# A minibinder against a Streptomyces thioesterase domain-containing protein

Target sequence: MPPDDCDHLLLCFPYSGCGASMYRQWPDRIGDTAVVPLQLPGRETRMGEAHYGTYENLAEQMTAELGPVLDRDFSVFGHCGAALAAFEFARRMASDDTRSPTTCFVSSQVAPDDGPYGRFLDMSEDELRVVVVNLLGLVTPTKRLVDFFVKVLVDDLAANKVYRPDRSTTDSFEIRAIGWSADVEIPHGLMDGWARWGRCTSLVLDGDHQAFVKAPGHLLDALQAGVEADTRAL

Starting binder sequence: MTFFEEFLQKFDEAQKNYPEVDDKEAEEVKEALREIVKEFKTPKQQIFMLIPVVINPEIFGISEDSAKVIAEALFKSSDKYLS

Co-folded model of the target and the binder:
């Protein structure tokens, strides 16, 4: 349950292949904003549920599930592939201005019309299997263990590959594009395209592709400042 | 014997091959893993949670050397639960 004394919710979307637990090092709140890690179908406690398939389908499911119970203003955050999932949810909610998020934070991801982008996205399932075996670090992980993890990863990547939203969006929310100075997976200089998708403020934080995981102070400060600025603009 | 009890047994066996992981760190890691998996009731859920610990141990506050012990334990304990 988000704290009753927080005026705002930050809905945090999990990174590809992960679930809500990837945010376990994040604080429960950032100023007056409650941090709400989302659990997606097909992982962790929801492992028995089917994968969502596409970001559009995920956004539809989440609008139906969360829309009636969102009792506060909210923003969304996503990193890498999760940024696109968060953006599509924001757009779906914004189709009704009374339910729009305040801010959509997109971290380390190119704009939808510049994608798909990422080194895993061009790989076959067999190539991804080799990557996962190497990441698991030991000589011969069992085929079942590798297949078990690769399935979720493949399905998350497939959703990314097919994401081609039309540009007929409202300007009901701010886009805040967060690049990372040492990110070699998604170089921050490739993120300029977000300005084509709405009102957009960009910043570059010090760190690599994984720096956000530890909830560094400069990220938390940027999230808080962004929500405050975008709330005040109305 | 539950999956996680078998996993911990394999962890203790694997630790012997990783001198960088001393007994103090090993006990801290096993306690962290108990906390991580306690909300996940089935072997498949627990195995799913241990994979990202191996791949991205920093997310879980776990050293790279301890992640190698976890990986070996996971490989040696998980297969029969993934039928």
């Amino acid at each position: 349950m988000p704290p009753d004394d927080c005026d705002h919710l930050l809905l945090c979307f999990p990174y590809s292949g992960c679930g809500a637990s990837m945010y376990r090092q994040w604080p429960d709140r950032i100023g007056d904003t409650a941090v709400v890690p989302l659990q997606l179908p097909g992982r962790e406690t929801r492992m028995g549920e089917a994968h969502y398939g596409t970001y559009e389908n995920l956004a539809e499911q989440m609008t139906a599930e969360l829309g009636p119970v969102l009792d506060r203003d909210f923003s969304v955050f996503g990193h890498c592939g999760a940024a696109l999932a968060a953006f599509e949810f924001a757009r779906r909610m914004a189709s009704d201005d009374t339910r729009s998020p305040t801010t959509c934070f997109v971290s380390s991801q190119v704009a939808p019309d510049d994608g798909p982008y990422g080194r895993f996205l061009d790989m076959s399932e067999d190539e991804l299997r080799v990557v996962v075996v190497n990441l698991l670090g030991l000589v011969t992980p069992t085929k079942r263990l590798v297949d078990f993890f690769v399935k979720v990863l493949v399905d998350d990547l497939a959703a990314n590959k097919v994401y081609r939203p039309d540009r007929s969006t409202t300007d009901s929310f701010e886009i805040r594009a967060i690049g990372w100075s040492a990110d070699v997976e998604i170089p921050h200089g490739l993120m300029d395209g977000w300005a084509r998708w709405g009102r957009c403020t960009s910043l570059v934080l010090d760190g690599d592709h994984q720096a956000f995981v530890k909830a560094p102070g400069h990220l938390l400060d940027a999230l808080q400042a962004g929500v405050e600025a975008d709330t005040r603009a109305l | 014997m539950t999956f996680f009890e078998e996993f911990l047994q394999k962890f203790d066996e694997a630790q012997k091959n990783y001198p960088e992981v001393d007994d103090k760190e090993a006990e801290e890691v096993k306690e962290a893993l108990r906390e991580i998996v306690k909300e996940f009731k089935t072997p498949k859920q627990q195995i799913f949670m241990l994979i990202p610990v191996v791949i991205n141990p920093e997310i879980f506050g776990i050293s790279e050397d301890s992640a190698k012990v976890i990986a070996e334990a996971l490989f040696k304990s998980s297969d029969k639960y993934l039928s």

All structures and binding effects described here are computed predictions, not measurements.

## Binder helices 3 and 4 and the loop between them

The first variant carries S78->F. In terms of predicted binding, it is a large step backward from the starting design. Binder S78, on helix 4, only grazes target L145, and with phenylalanine there the binder cannot be placed reliably on the target. One plausible reading is that the site has room for serine but not for an aromatic ring. S78 stays.

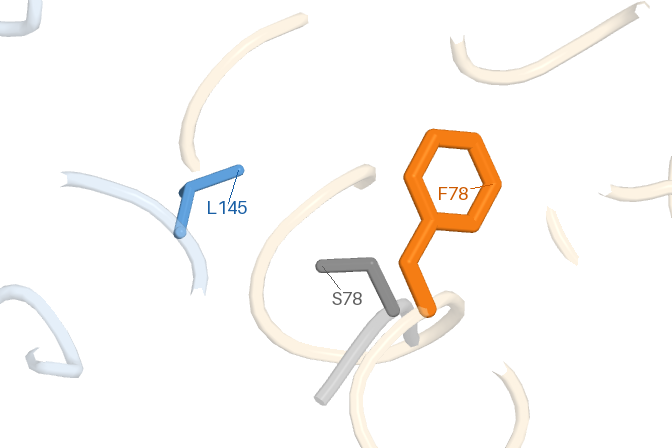
S78->F beside target L145, with the old side chain in gray, the new one in orange and the target's residues in blue. Each close-up shows one of several predicted models, with close polar atoms joined by dashes; the text follows the consensus of the predictions, so the two can differ.

After V54->M, modelled binding to the target is reduced. Binder V54, on helix 3, rests against target L136, while the methionine variant has no dependable bound structure. Both side chains are hydrophobic, so shape may be the issue, with a compact, branched valine fitting better than a long, flexible chain. V54 is retained.

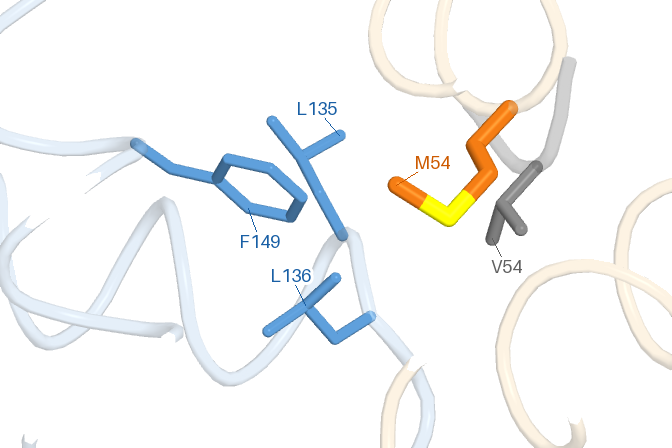
V54->M with target L135, L136 and F149.

As far as binding the target goes, K44->Y + D79->Q is predicted to be detrimental. Binder K44 lies against target F148. Binder D79 touches target T142 and makes a backbone hydrogen bond and a salt bridge with target R144. Neutral glutamine cannot keep that charge pairing, but the variant's placement is uncertain and either mutation could be responsible. Neither is kept.

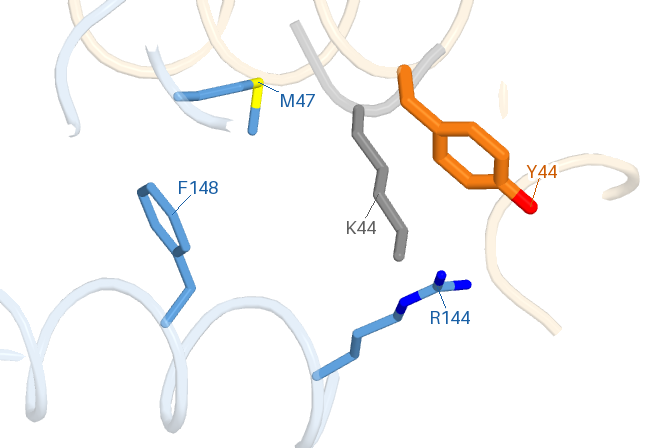
K44->Y with target M47, R144 and F148.

For I59->L, the computed binding outlook is likely neutral. Binder I59, in the loop after helix 3, contacts target M22 and V213 and shares a backbone hydrogen bond with Q25. Leucine preserves the bond and the V213 contact, exchanging M22 for target R24 and Q25. The two isomers appear to make an even trade, and the starting design remains the best so far.

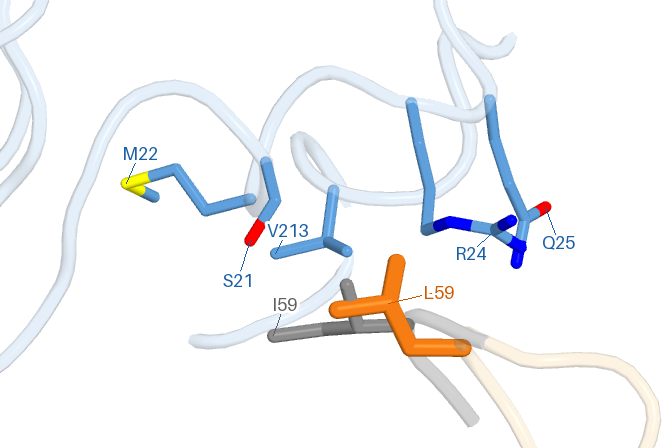
I59->L among target S21, M22, R24, Q25 and V213.

## The target's F148 patch and the K214 edge

Should the binder carry F48->M + I51->K, its affinity for the target is expected to fall sharply. Binder F48 spans target R43, E44, M47, F148 and V152, and binder I51 nestles against target L145, F148 and F149. No trustworthy complex emerges for the variant. Burying a lysine charge among nonpolar residues is probably costly, although its effect cannot be separated from the loss of the ring. Both mutations are dropped.

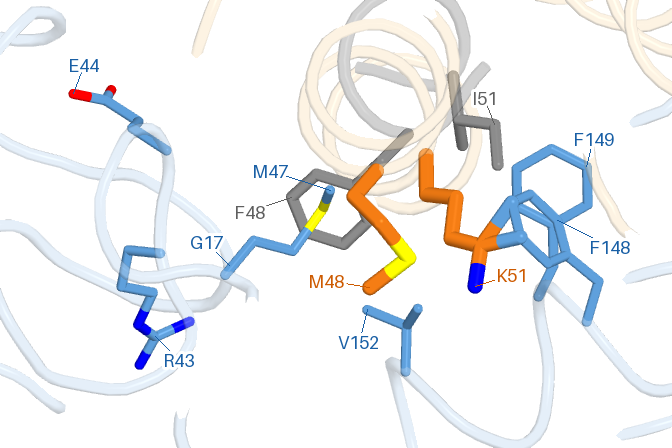
F48->M + I51->K with target R43, E44, M47, F148, F149 and V152.

In terms of modelled binding, K44->V is a step backward from the best design so far. The binder's lysine leans on target F148, and where valine would sit is unresolved. Lysine has a long hydrocarbon stem that can cover an aromatic ring while its charge stays in water. Neither valine nor the earlier tyrosine offers that combination, which may matter here. K44 stays.

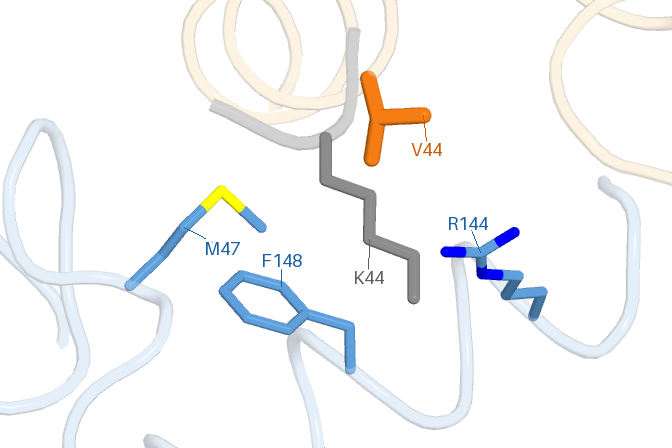
K44->V with target M47, R144 and F148.

Predicted binding after E58->L + E72->G is reduced. Binder E58 lies along target K214, forms a salt bridge with it and shares a backbone hydrogen bond with target Q25. Binder E72 only brushes target L138. Leucine cannot pair with a charge, and glycine may loosen helix 4, but without a reliable model of the variant both explanations are conjecture. The pair is set aside.

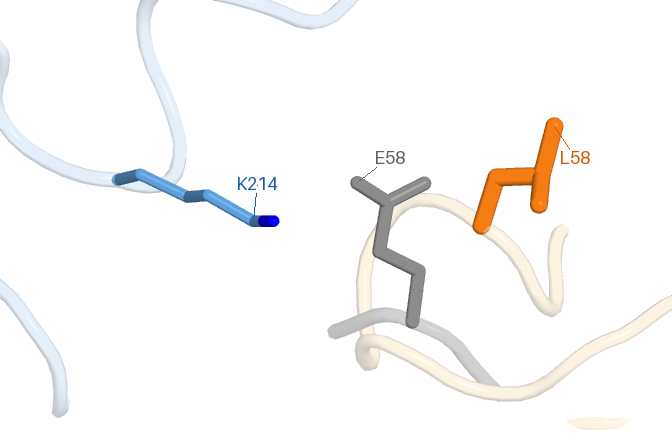
E58->L beside target K214.

## The target's L136 to L145 stretch and the E44 loop

As far as predicted binding goes, L74->F + D79->L is strongly detrimental. On binder helix 4, L74 meets target L145, and D79 engages target T142 and R144. The variant settles into no clear binding arrangement. A larger ring might crowd L145, and leucine, like the earlier glutamine, removes the charge facing R144. Neither effect is isolated, and neither mutation is carried forward.

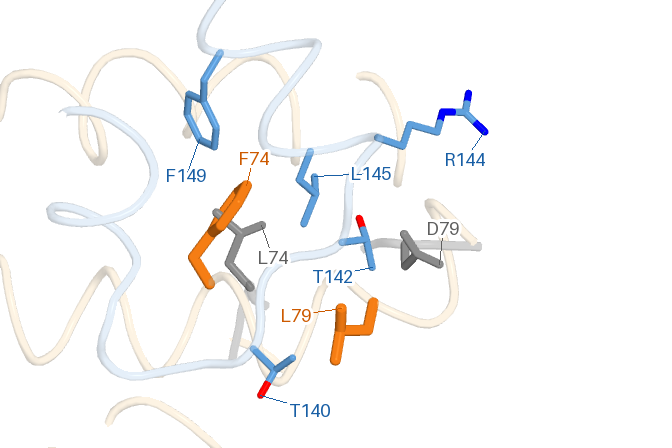
L74->F + D79->L with target T140, T142, R144, L145 and F149.

The computed binding outlook for K68->F + F75->L is strongly negative. Binder K68 makes only glancing contact with target L138, whereas binder F75 sits among target L136, L138, P141 and L145. The new side chains cannot be located with confidence. Leucine may give up some of the ring's coverage with nothing in return, or phenylalanine may be unsuitable at position 68. The starting design still stands.

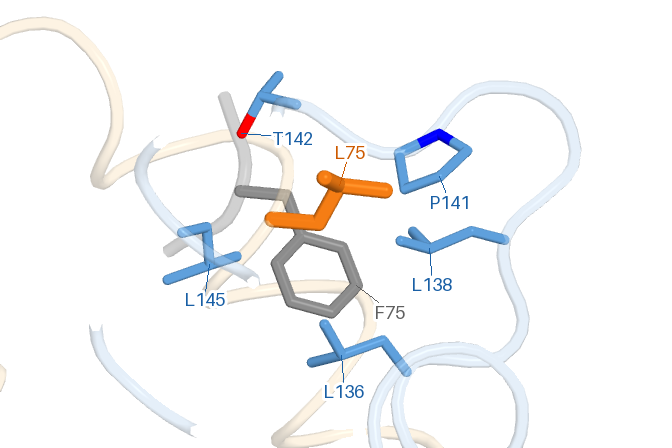
F75->L with target L136, L138, P141, T142 and L145.

Should the binder carry F48->E, its affinity is predicted to fall. The original ring covers target M47, F148 and V152 and reaches R43 and E44, while the glutamate variant yields no convincing complex. A carboxylate is probably a poor match for that partly nonpolar surface, and target E44 may also repel it. F48 is retained.

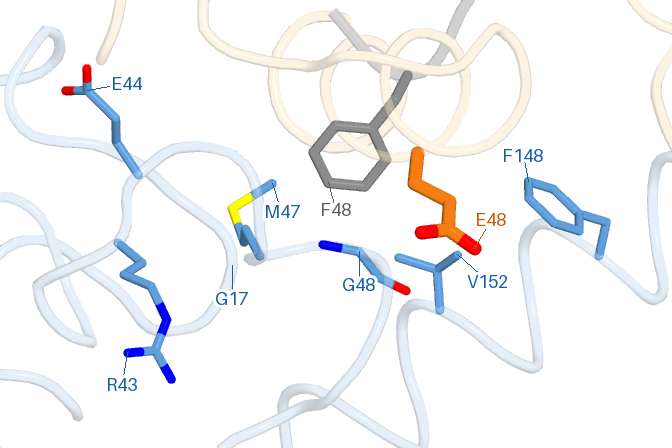
F48->E with target R43, E44, M47, F148 and V152.

In terms of predicted binding, A67->R + F75->N is a large improvement over the best design so far. Binder A67 has no lasting target contact, but arginine reaches out from helix 4 to hydrogen bond with the backbone of target L136. Binder N75 keeps the ring's contacts with target L138 and P141, gives up L136 and L145 in this model, and adds hydrogen bonds to the backbone of T140 and T142. Binder D79 loses its contact with T142.

This target loop seems to reward side chains that pair with its exposed backbone, despite the hydrophobic residues around it. Neither mutation is tested alone, so the credit is shared, and both are carried forward.

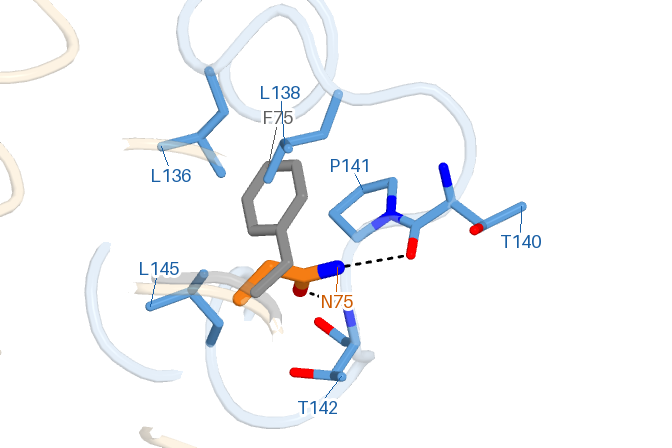
F75->N with target L136, L138, T140, P141, T142 and L145.

After F40->M is added to that design, modelled binding is improved. In the binder loop before helix 3, both the old and new side chains lie against target E44 and T45, so the contacts do not explain the gain. Flexible methionine may simply follow the surface more easily. M40 joins R67 and N75 in the best design so far.

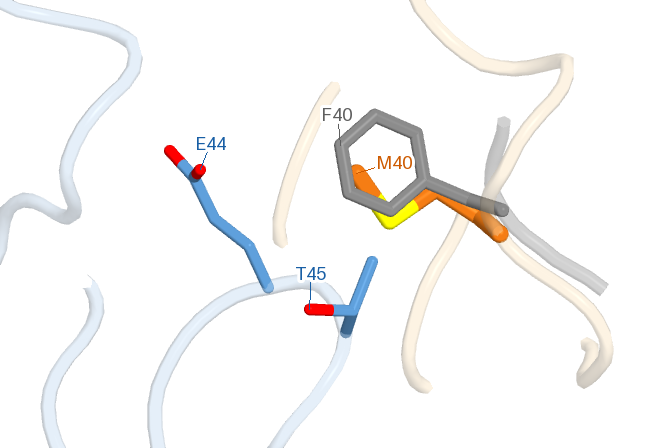
F40->M beside target E44 and T45.

## The contact face of binder helix 3

As far as binding the target goes, I55->Q is computed to be strongly detrimental. Binder I55 touches target L135 and F149, and glutamine keeps the same neighbors, probably leaving its amide without good hydrogen bond partners. Nearby contacts also shift. Binder I51 loses target L145, binder V54 moves from target L136 to F149, and binder P52 picks up target C18. Binder I59 trades target R24 for a backbone hydrogen bond with Q25. I55 stays.

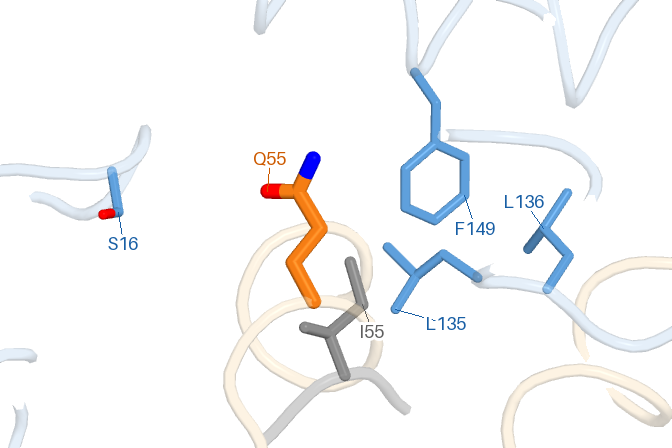
I55->Q with target S16, L135, L136 and F149.

For F48->A, the predicted binding outlook is negative. Alanine still touches target F148 but no longer reaches R43, E44, M47 or V152. Since no charge is introduced, the result suggests that the ring's broad coverage matters in itself, which also fits the glutamate variant. The mutation is dropped.

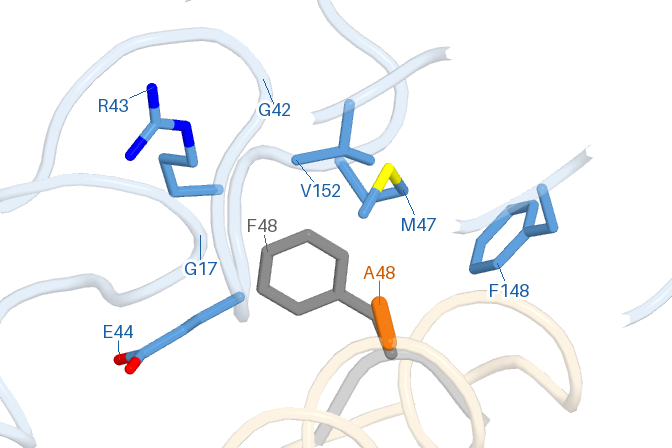
F48->A with target R43, E44, M47, F148 and V152.

Should the binder carry P52->Q, its affinity for the target is expected to rise. Binder P52 has no persistent target contact, whereas glutamine hydrogen bonds to the backbone of target G17. Binder F48 gains target C18 and F149, and binder Q45 gains target E44, although binder M49 loses target S21. The new bond may help directly, and removing a proline may let helix 3 settle more closely. Q52 is carried forward.

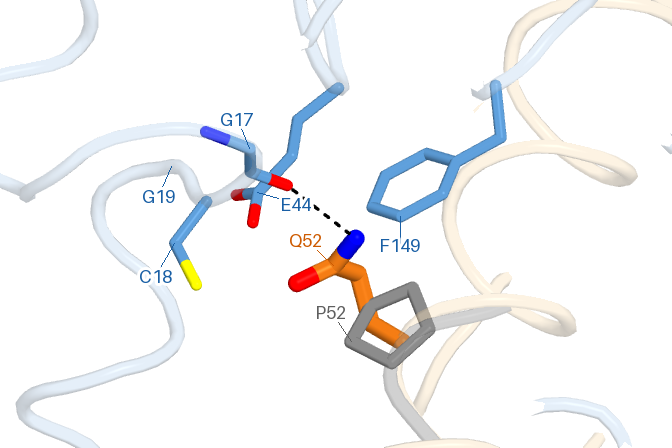
P52->Q with target G17, C18, G19, E44 and F149.

In terms of computed binding, M49->Q is neither a gain nor a loss relative to the best design so far. Binder M49 rests on target E44. Glutamine keeps that contact and adds hydrogen bonds to target S21 and E44, while binder F48 loses target C18. The new bonds may only repay that loss and the cost of taking polar groups out of water. M49 is retained.

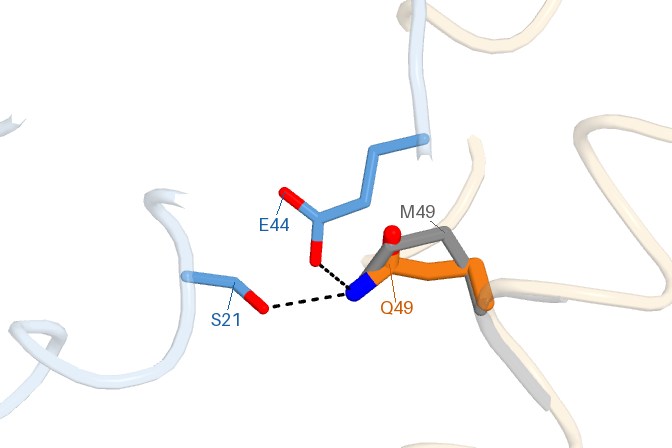
M49->Q beside target S21 and E44.

Predicted binding after Q45->I + F48->Q is greatly reduced. Binder I45 still meets target E44 and M47 but lacks glutamine's contact with T45 and its hydrogen bond to that residue's backbone. Binder Q48 keeps target M47, F148 and V152 but loses C18, R43, E44 and F149. Elsewhere, binder M40 parts from target T45, and binder Q52 gains close contact with target G17 and C18. Both the missing bond and the missing ring could contribute, and neither mutation is kept.

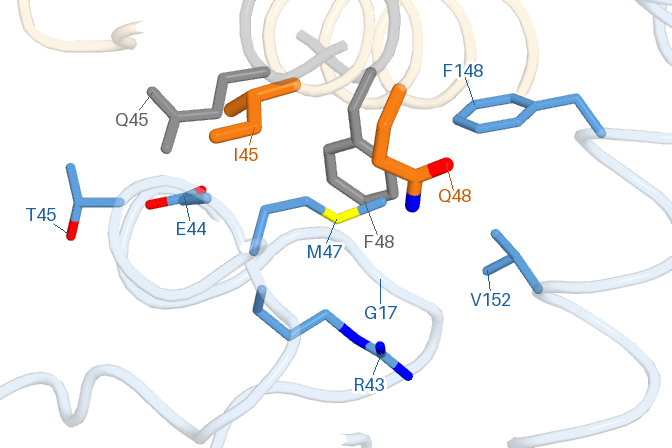
Q45->I + F48->Q with target R43, E44, T45, M47, F148 and V152.

## The interface as a whole

The best design overall carries F40->M + P52->Q + A67->R + F75->N. It is predicted to bind far better than the starting design, and its interface is modelled with confidence.

Final binder sequence: MTFFEEFLQKFDEAQKNYPEVDDKEAEEVKEALREIVKEMKTPKQQIFMLIQVVINPEIFGISEDSRKVIAEALNKSSDKYLS

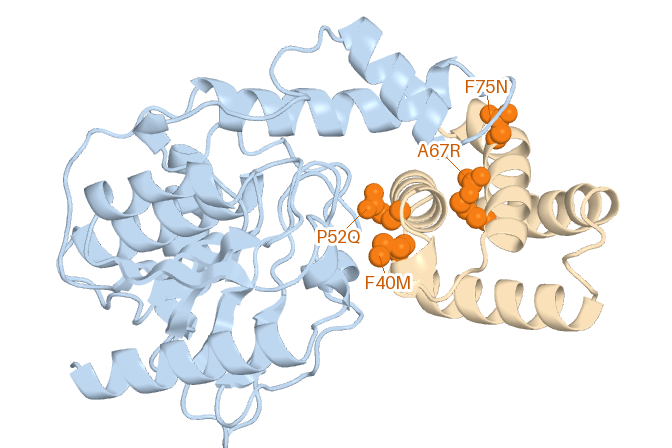
The whole final complex, with the target in pale blue, the binder in pale orange and the side chains that differ from the start as orange spheres.

The predictions favor a hydrophobic center laid across target L135, L136, L145, F148, F149 and V152. Binder I47, F48, I51, V54 and I55 supply it, supported by L74 and L82. Single mutations point to a broad aromatic ring at binder position 48, a compact branched side chain at 54, a nonpolar one at 55 and lysine over valine at 44.

Around that center, the predictions favor polar side chains that reach the target's backbone. Binder Q52 pairs with target G17, and binder Q45 with target T45. Binder R67 and N75, tested only together, reach target L136 and the T140 to T142 loop. Methionine is preferred to phenylalanine at binder position 40, while 59 accepts isoleucine or leucine and 49 accepts methionine or glutamine, so an extra hydrogen bond is not automatically a gain.

The predictions argue against shrinking or charging binder F48, making I55 polar, lengthening V54 to methionine or putting a bulky ring at S78. With less certainty, because the evidence comes from paired mutations, they also discourage a charge at I51 and the removal of the acidic E58 and D79, which face target K214 and R144.